The target is restriction endonuclease subunit R from Cyanophyceae.

Target sequence: MPYSKFTLSRAVDDFQLTLVEGERFLPDVPPINPTPLLKDTLKETLPWAIAVSSEKARSEGIINPVLLEVKRQLNGKISVFSGEEFNVQPEAELTGYVDFLISRSPEQLFIKAPAVVLVEAKKEDLKPALGQCLAEMVAAQRFNQQKQQPVSAIYGTVTSGTVWRFLKLEGQFVTIDLRDYPLPPVEQILGFLIWMVQND

Starting nanobody, numbered sequentially: ELQLVESGGGLVQAGGSLTVSCAASGFTLSDYVMHWSRQAPGKERELVATIILSGSTYYADTVKGRFTISRDNAKNTLYLQMNSLKPEDTAMYYCARYGGSKNPEDYWGQGTQVTVSG

Computed backbone of the complex, before any changes:
Amino acid sequence: MPYSKFTLSRAVDDFQLTLVEGERFLPDVPPINPTPLLKDTLKETLPWAIAVSSEKARSEGIINPVLLEVKRQLNGKISVFSGEEFNVQPEAELTGYVDFLISRSPEQLFIKAPAVVLVEAKKEDLKPALGQCLAEMVAAQRFNQQKQQPVSAIYGTVTSGTVWRFLKLEGQFVTIDLRDYPLPPVEQILGFLIWMVQND
Amino acid sequence: ELQLVESGGGLVQAGGSLTVSCAASGFTLSDYVMHWSRQAPGKERELVATIILSGSTYYADTVKGRFTISRDNAKNTLYLQMNSLKPEDTAMYYCARYGGSKNPEDYWGQGTQVTVSG
């Protein structure tokens, strides 16, 4: 059963979550200057991804380069998985493929706990992907618990590459940030992602 | 046990310089995003400077060009060199580490007072 079958209301109901409304949860973190590698990459790939505009083009040309920059800025102490099967609890329908997952482990051969950020790519309208992203975040929470690596918060984002919406799952409480954040500029997006991912 | 202990604050004349330090224990300082923040009486806490694992730095506009954040990994110590100090830099200065997803709130020290007279 793929994560894509979850609407927001279904995920909230099925996992007995409480949606916290009207709150901005992202702190005022500094924007982070990209390395020359990311600057040069986005100079080429951002216009291409916008012009082609498929979900996959945006994933390859914008989202993936940004997530790899987070890994680079953190000296390779985390890992980024792309298009990976993430089967945690089939009886709860927490199974299927995730667009991107960040683990707070440098291990790249398999997803090693703790999984801390889930990223869902969309072409344009982000609202339909909230339920899927939230289900994946619940899966990450349960995965970490099964692996004896619990975390107090799982973060998620739904993004077209040029617009980013952030989620937090903390216990049974879900916060969807009040704002959508643009890219360009990339600096603030990097600031948020680095803050969310920071290693223990 | 995670600890951040600031020191080096004090009274300094306007235009002067001061270095504050933060000794970290219970974790390796260079493995985390570290920052200095400050809080003046009656004001909200303000981010001053940040250093990330790669060594890249960020500064608030109010201190850019005057303050320098650095770390000494061998001593597991974070520094803030403050030059050309102004009375409006008077504040309690806090060393902090990002908490991450295990504890999303930052870990804070107790602070060191910097008072700029004149």
């Amino acid at each position: 059963m793929p994560y894509s079958k979850f609407t927001l209301s279904r995920a909230v109901d099925d996992f007995q979550l409480t949606l916290v409304e009207g709150e901005r949860f992202l702190p005022d973190v500094p924007p982070i200057n990209p390395t020359p590698l990311l600057k040069d990459t986005l100079k080429e790939t951002l216009p291409w991804a916008i012009a082609v505009s498929s979900e996959k083009a945006r994933s390859e040309g914008i989202i993936n380069p940004v997530l790899l920059e987070v890994k680079r800025q953190l000296n390779g102490k985390i890992s980024v998985f792309s298009g990976e099967e993430f089967n945690v609890q089939p009886e709860a329908e927490l199974t299927g493929y995730v667009d991107f997952l960040i683990s707070r482990s440098p291990e790249q051969l398999f997803i090693k706990a703790p999984a801390v950020v889930l990223v869902e790519a969309k072409k344009e309208d982000l609202k339909p992907a909230l339920g899927q992203c939230l289900a994946e975040m619940v899966a990450a929470q349960r995965f970490n618990q099964q692996k004896q690596q619990p975390v107090s918060a799982i973060y998620g984002t739904v993004t077209s590459g040029t617009v980013w919406r952030f989620l937090k799952l903390e216990g049974q409480f879900v916060t969807i940030d009040l704002r959508d954040y643009p890219l360009p500029p990339v600096e603030q997006i990097l600031g948020f992602l680095i803050w969310m991912v920071q290693n223990d | 046990e995670l600890q951040l202990v600031e020191s080096g604050g004090g009274l300094v004349q306007a235009g002067g310089s001061l270095t504050v330090s933060c000794a970290a224990s219970g974790f390796t300082l260079s493995d985390y995003v570290m920052h200095w923040s400050r809080q003046a009486p009656g004001k909200e806490r303000e981010l001053v400077a940040t250093i990330i694992l790669s060594g890249s730095t960020y500064y608030a506009d109010t201190v850019k060009g005057r303050f320098t954040i650095s770390r000494d990994n061998a001593k597991n110590t974070l520094y803030l060199q403050m030059n050309s100090l102004k009375p409006e830099d008077t504040a309690m200065y806090y060393c902090a580490r990002y908490g991450g997803s295990k504890n999303p709130e930052d870990y804070w020290g107790q602070g060191t007072q910097v008072t700029v007279s004149g």

All structures and affinity changes here are computed predictions, not measurements.

## Candidate 1: S54→A, S56→T, Y98→W

In the binder's CDR2 loop, S54 hydrogen-bonds to target Q73, which S56 only grazes. In CDR3, Y98 rests against target W195 and Q198.

Predicted affinity decreases, so the starting design remains the template for further swaps. T56 bonds to target Q73 and W98 reaches target V29, P30 and I32. However, A54 loses a hydrogen bond and several contacts with target Q198 disappear, which may outweigh the gains.

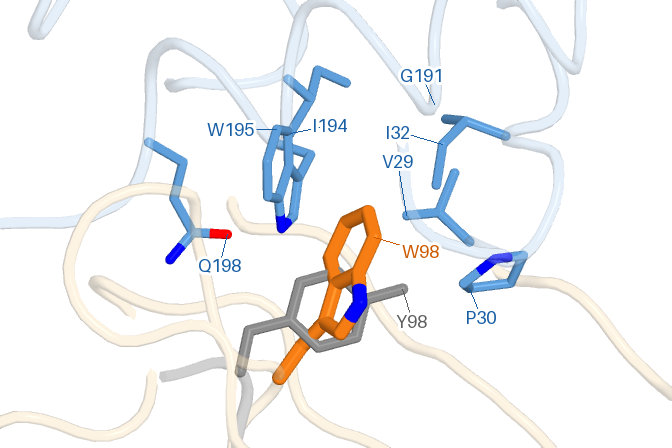
Y98→W near target V29, P30, I32 and W195, with the old side chain gray, the new one orange and target residues blue. These views use one predicted model apiece and draw its polar contacts as dashes; the description keeps to bonds found in a majority of the models.

## Candidate 2: V33→I, S54→D, K102→Y

Binder V33 contacts target Q198, S54 bonds to target Q73, and K102 touches target S152 and D200.

Predicted affinity drops sharply. The binder cannot be placed reliably, so no contacts explain the loss.

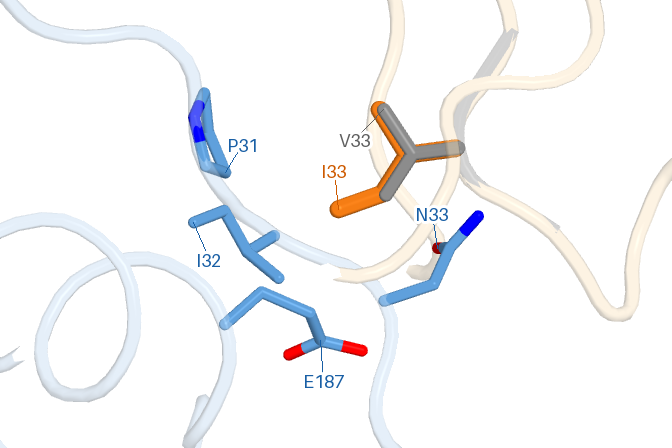
V33→I with target P31, I32, N33 and E187.

## Candidate 3: Y32→A, Y58→H, R97→K

Binder Y32 lies along target Q198, N199 and D200, Y58 covers target P30 and P31, and R97 forms a salt bridge with target D200.

The result is a large decrease in predicted affinity, with no dependable pose. Shrinking two tyrosines may remove useful packing, but the swaps cannot be judged separately.

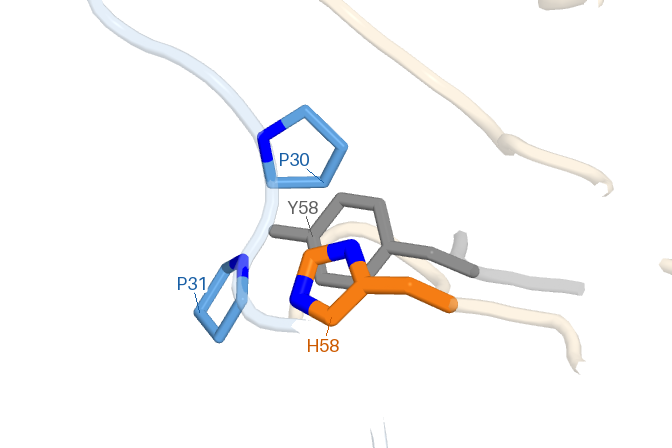
Y58→H beside target P30 and P31.

## Candidate 4: Y32→F, L53→Y, Y58→F

The same two binder tyrosines lose their hydroxyls. L53, which touches target L74 and bonds through its backbone to target N75, becomes aromatic.

Predicted affinity falls steeply, and the pose is uncertain. The missing hydroxyls or the added bulk could be responsible.

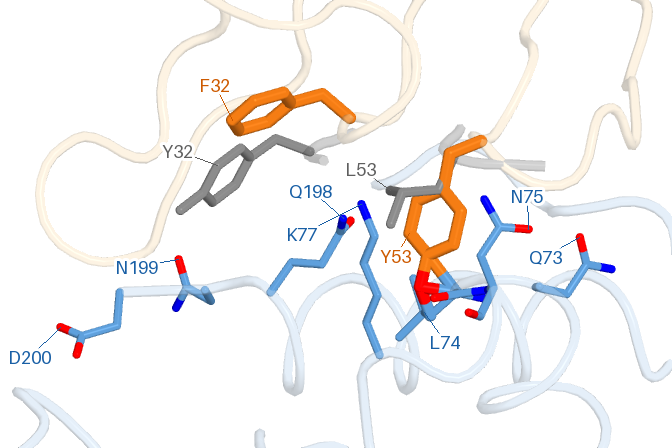
L53→Y and Y32→F with target L74, N75, Q198 and D200.

## Candidate 5: D31→N, Y32→F, Y98→D

Binder D31 forms a salt bridge with target K77. Y32 and Y98 both meet target Q198, and Y98 also touches target W195.

This combination greatly decreases predicted affinity and yields no trustworthy structure. Aspartate is plausibly a poor substitute for a ring lying against tryptophan, though the other swaps may contribute.

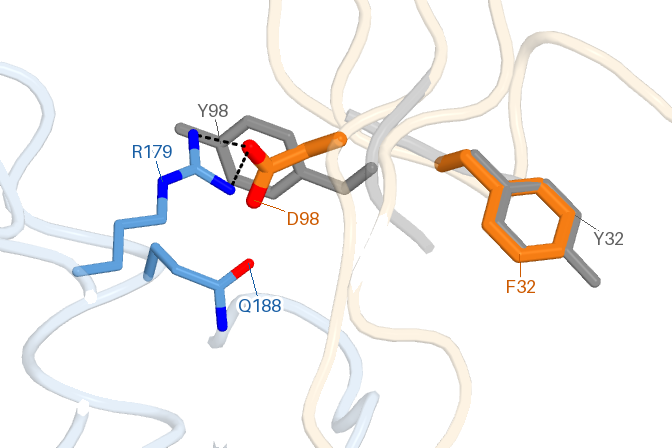
Y98→D and Y32→F with target R179 and Q188.

## Candidate 6: L53→P, S54→N, S56→N

These swaps all sit in CDR2, where L53 contacts target L74 and N75, S54 bonds to target Q73, and S56 brushes that glutamine.

Predicted affinity increases, and this becomes the template. The new residues keep the old contacts, while binder Y58 trades target P30 for N33. Proline restricts the backbone and may steady the loop, though its effect is not isolated.

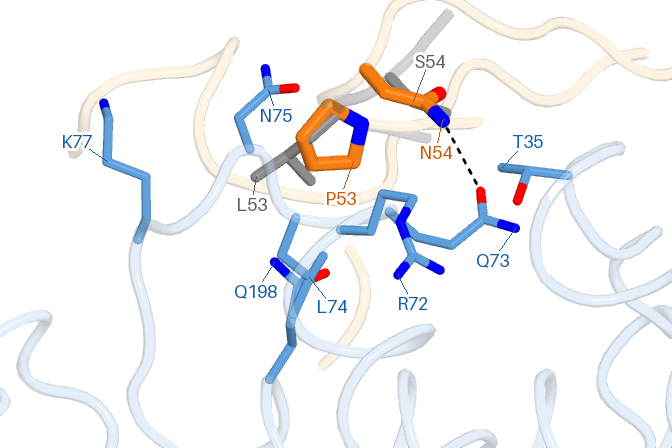
L53→P and S54→N beside target Q73, L74 and N75.

## Candidate 7: E105→D

Binder E105, in CDR3, has no lasting contact with the target. The swap shortens it and keeps its charge.

Predicted affinity decreases, and the template stays. D105 makes no stable contact either, but binder S101 loses a hydrogen bond to target N199, suggesting an indirect effect on the loop.

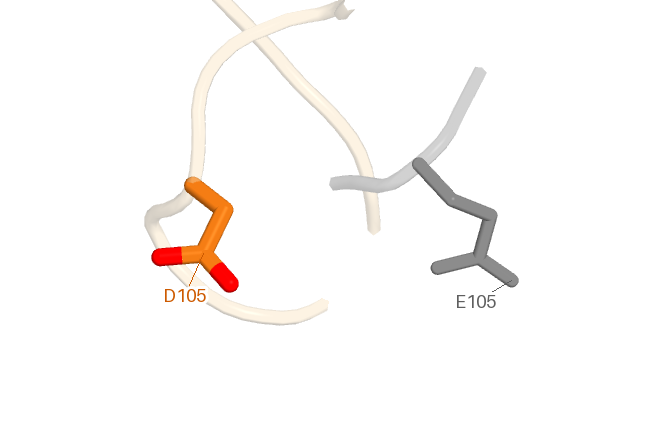
E105→D, with no target residue close enough to draw.

## Candidate 8: I52→L, Y58→W, E105→D

Binder I52 sits against target I32 and Q73. Y58 touches target I32 and N33, bonding to the latter's backbone, while E105 has no regular partner.

Together these raise predicted affinity, and all three enter the template. L52 keeps the same partners and W58 lies on target P30. Binder N56 gains hydrogen bonds to target N33 and Q73, and Y98 gains packing on target Q198. Since E105→D was unfavorable alone, the CDR2 swaps probably supply the gain, perhaps because tryptophan's broad face suits a proline ring.

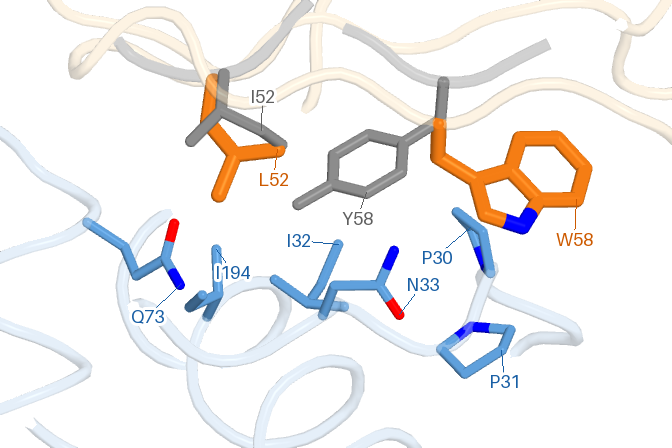
I52→L and Y58→W with target P30, P31, I32 and Q73.

## Candidate 9: D106→F

Binder D106, in CDR3, makes no consistent target contact. The swap exchanges its charge for an aromatic ring.

Predicted affinity rises, and F106 joins the template. It has no steady partner either, but packing appears elsewhere: binder V33 on target Q198, H35 on target P30, and W58 on target P31. The benefit is probably indirect, perhaps through the shape of CDR3.

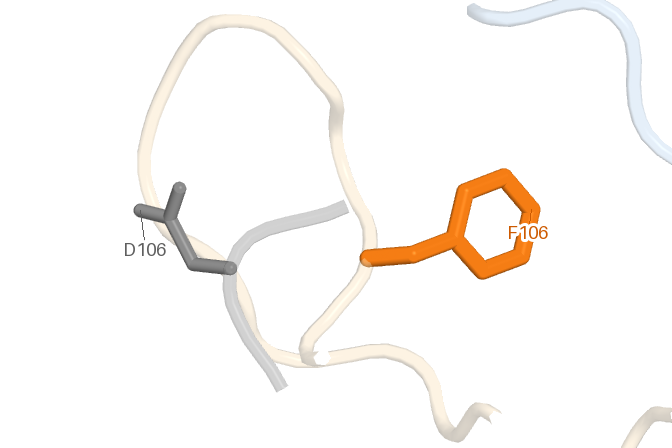
D106→F, with no target residue near enough to show.

## Candidate 10: Y32→R, L52→F, Y98→W

Binder Y32 touches target Q198, L52 meets target I32 and Q73, and Y98 nestles among target V29, W195 and Q198.

A large decrease in predicted affinity follows. R32 gains a salt bridge to target D200, and both new rings reach target I194. Yet F52 loses target Q73 and binder H35 loses target P30, so the larger side chains may disturb the surrounding fit.

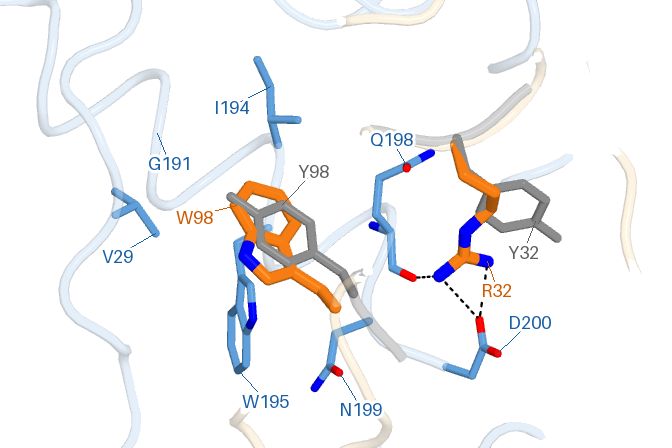
Y98→W and Y32→R with target V29, I194, W195, Q198 and D200.

## Candidate 11: Y98→M

Binder Y98 changes alone, replacing the ring against target V29, W195 and Q198 with a flexible chain.

Predicted affinity plunges. M98 retains only target W195, binder V33 loses its packing on target Q198, and G99 loses its bond to target N199. Tyrosine's flat ring seems to span this patch in a way methionine cannot.

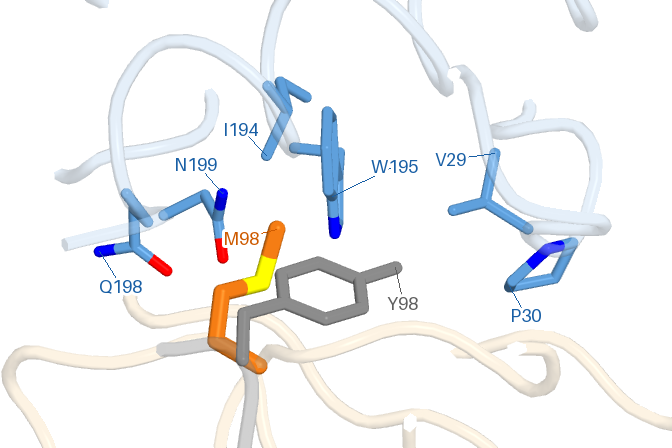
Y98→M among target V29, W195, Q198 and N199.

## Candidate 12: N54→S, W58→N, Y98→P

Binder N54 bonds to target Q73, W58 covers target P30 and P31, and Y98 spans target V29, W195 and Q198.

Predicted affinity is far below the template's. S54 preserves its contacts, but N58 leaves the prolines to bond with target N33, and P98 loses target V29. New hydrogen bonds apparently cannot make up for two lost aromatic rings.

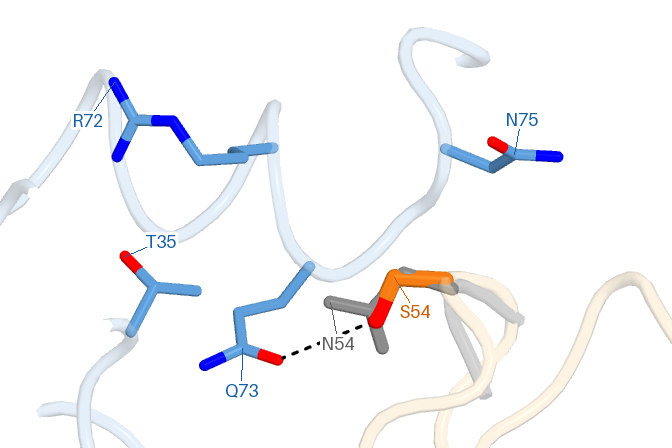
N54→S near target T35, R72, Q73 and N75.

## Candidate 13: D31→N

Binder D31 pairs with target K77 and bonds through its backbone to target Q198. The swap removes its charge.

Predicted affinity is essentially unchanged, and the template keeps D31. N31 holds the backbone bond but loses the salt bridge, which therefore seems to contribute little.

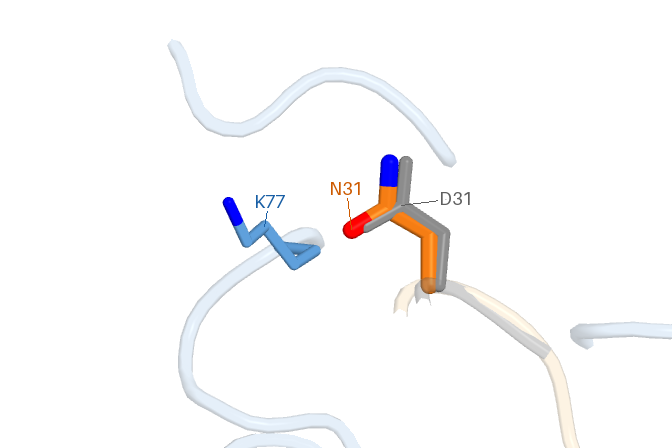
D31→N beside target K77.

## Candidate 14: N54→S, W58→N, D105→P

Binder N54 engages target Q73, W58 lies over target P30 and P31, and D105 now touches target W195.

These swaps lower predicted affinity considerably. S54 still bonds to target Q73 and P105 adds contacts, but N58 only skims target N33. Binder H35 also loses target P30. With Y98 intact this time, uncovering the target's prolines is a likely cause, though it is not tested alone.

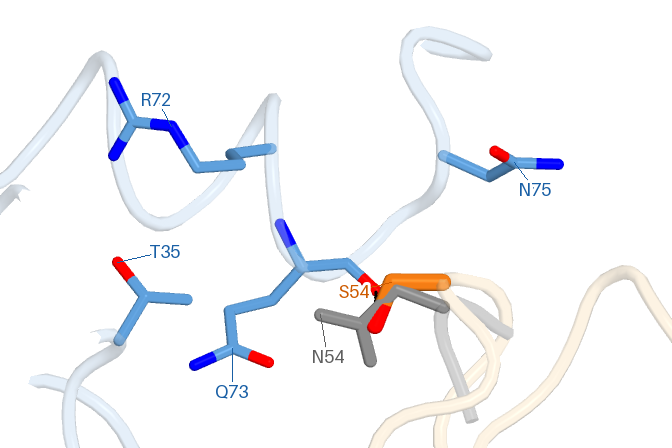
N54→S with target R72, Q73 and N75.

## Candidate 15: Y32→L, L52→P, N54→S

Binder Y32 leans on target Q198, L52 on target I32 and Q73, and N54 bonds to that same Q73.

Predicted affinity decreases. L32 and S54 keep their partners, but P52 loses target I32 and hardly reaches Q73, and the pose shifts. Proline may be too compact or restrictive here.

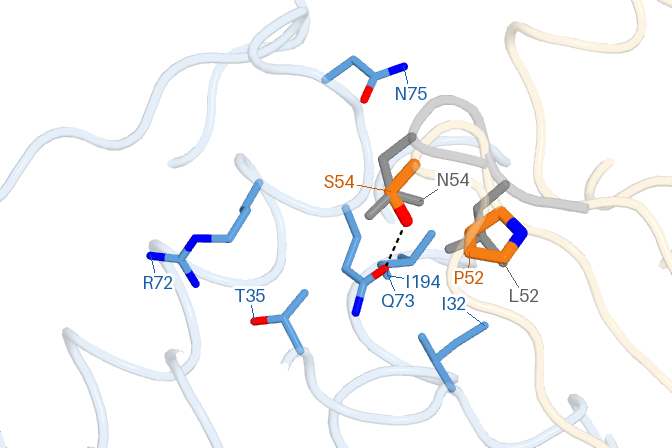
N54→S and L52→P with target I32, Q73 and I194.

## Candidate 16: N56→F, Y98→H, G99→R

Binder N56 bonds to target N33 and Q73, Y98 contacts target V29, W195 and Q198, and G99's backbone bonds to target N199.

The loss in predicted affinity is large, and no reliable pose emerges. Phenylalanine cannot make asparagine's side-chain hydrogen bonds and arginine may crowd the loop, but both explanations are conjecture.

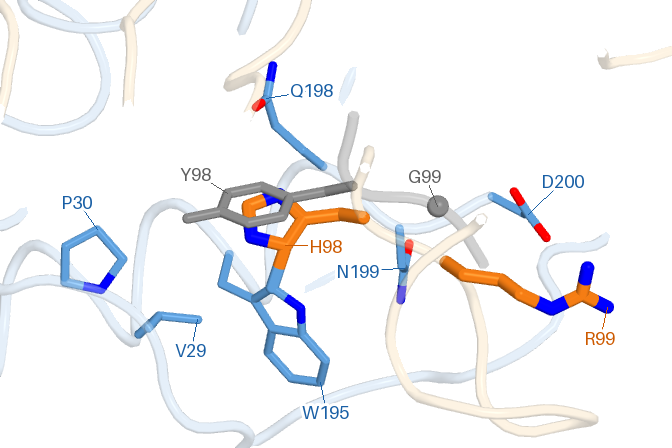
Y98→H and G99→R with target V29, W195, Q198 and N199.

## The resulting design

Candidate 9 is the best overall, with far higher predicted affinity than the start and a confidently modelled interface. It carries I52→L, L53→P, S54→N, S56→N, Y58→W, E105→D and D106→F.

Final sequence: ELQLVESGGGLVQAGGSLTVSCAASGFTLSDYVMHWSRQAPGKERELVATILPNGNTWYADTVKGRFTISRDNAKNTLYLQMNSLKPEDTAMYYCARYGGSKNPDFYWGQGTQVTVSG

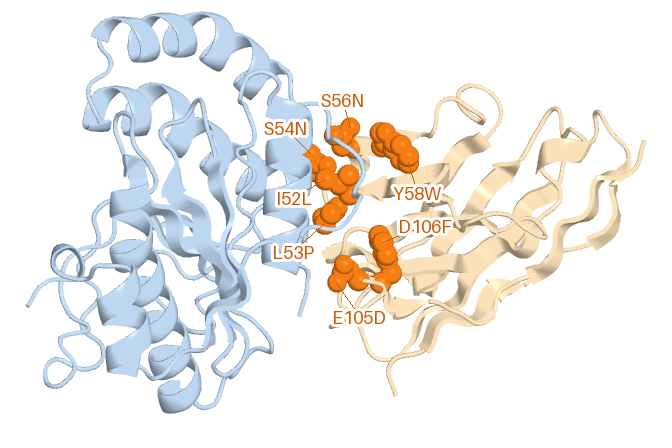
The final complex, with the target pale blue, the binder pale orange and changed side chains as orange spheres.

## What this target wants

The predictions favor two aromatic anchors on the binder: tyrosine at 98 against target V29, W195 and Q198, and tryptophan at 58 over target P30 and P31. Every candidate replacing Y98 fares worse, though only methionine is tested alone.

In CDR2, the favored combination has leucine at 52 against target I32, proline at 53 against target L74, and asparagines at 54 and 56 bonding to target Q73. Binder residues 31 to 33 hold target Q198 through packing and backbone bonds, while the charge at 31 appears optional. Phenylalanine is preferred to aspartate at binder position 106, despite having no steady contact.

The predictions argue against trading either anchor for a small or polar residue, and for caution at binder Y32, whose replacements appear only in losing combinations. Extra polar contacts seem a poor bargain when they cost existing packing.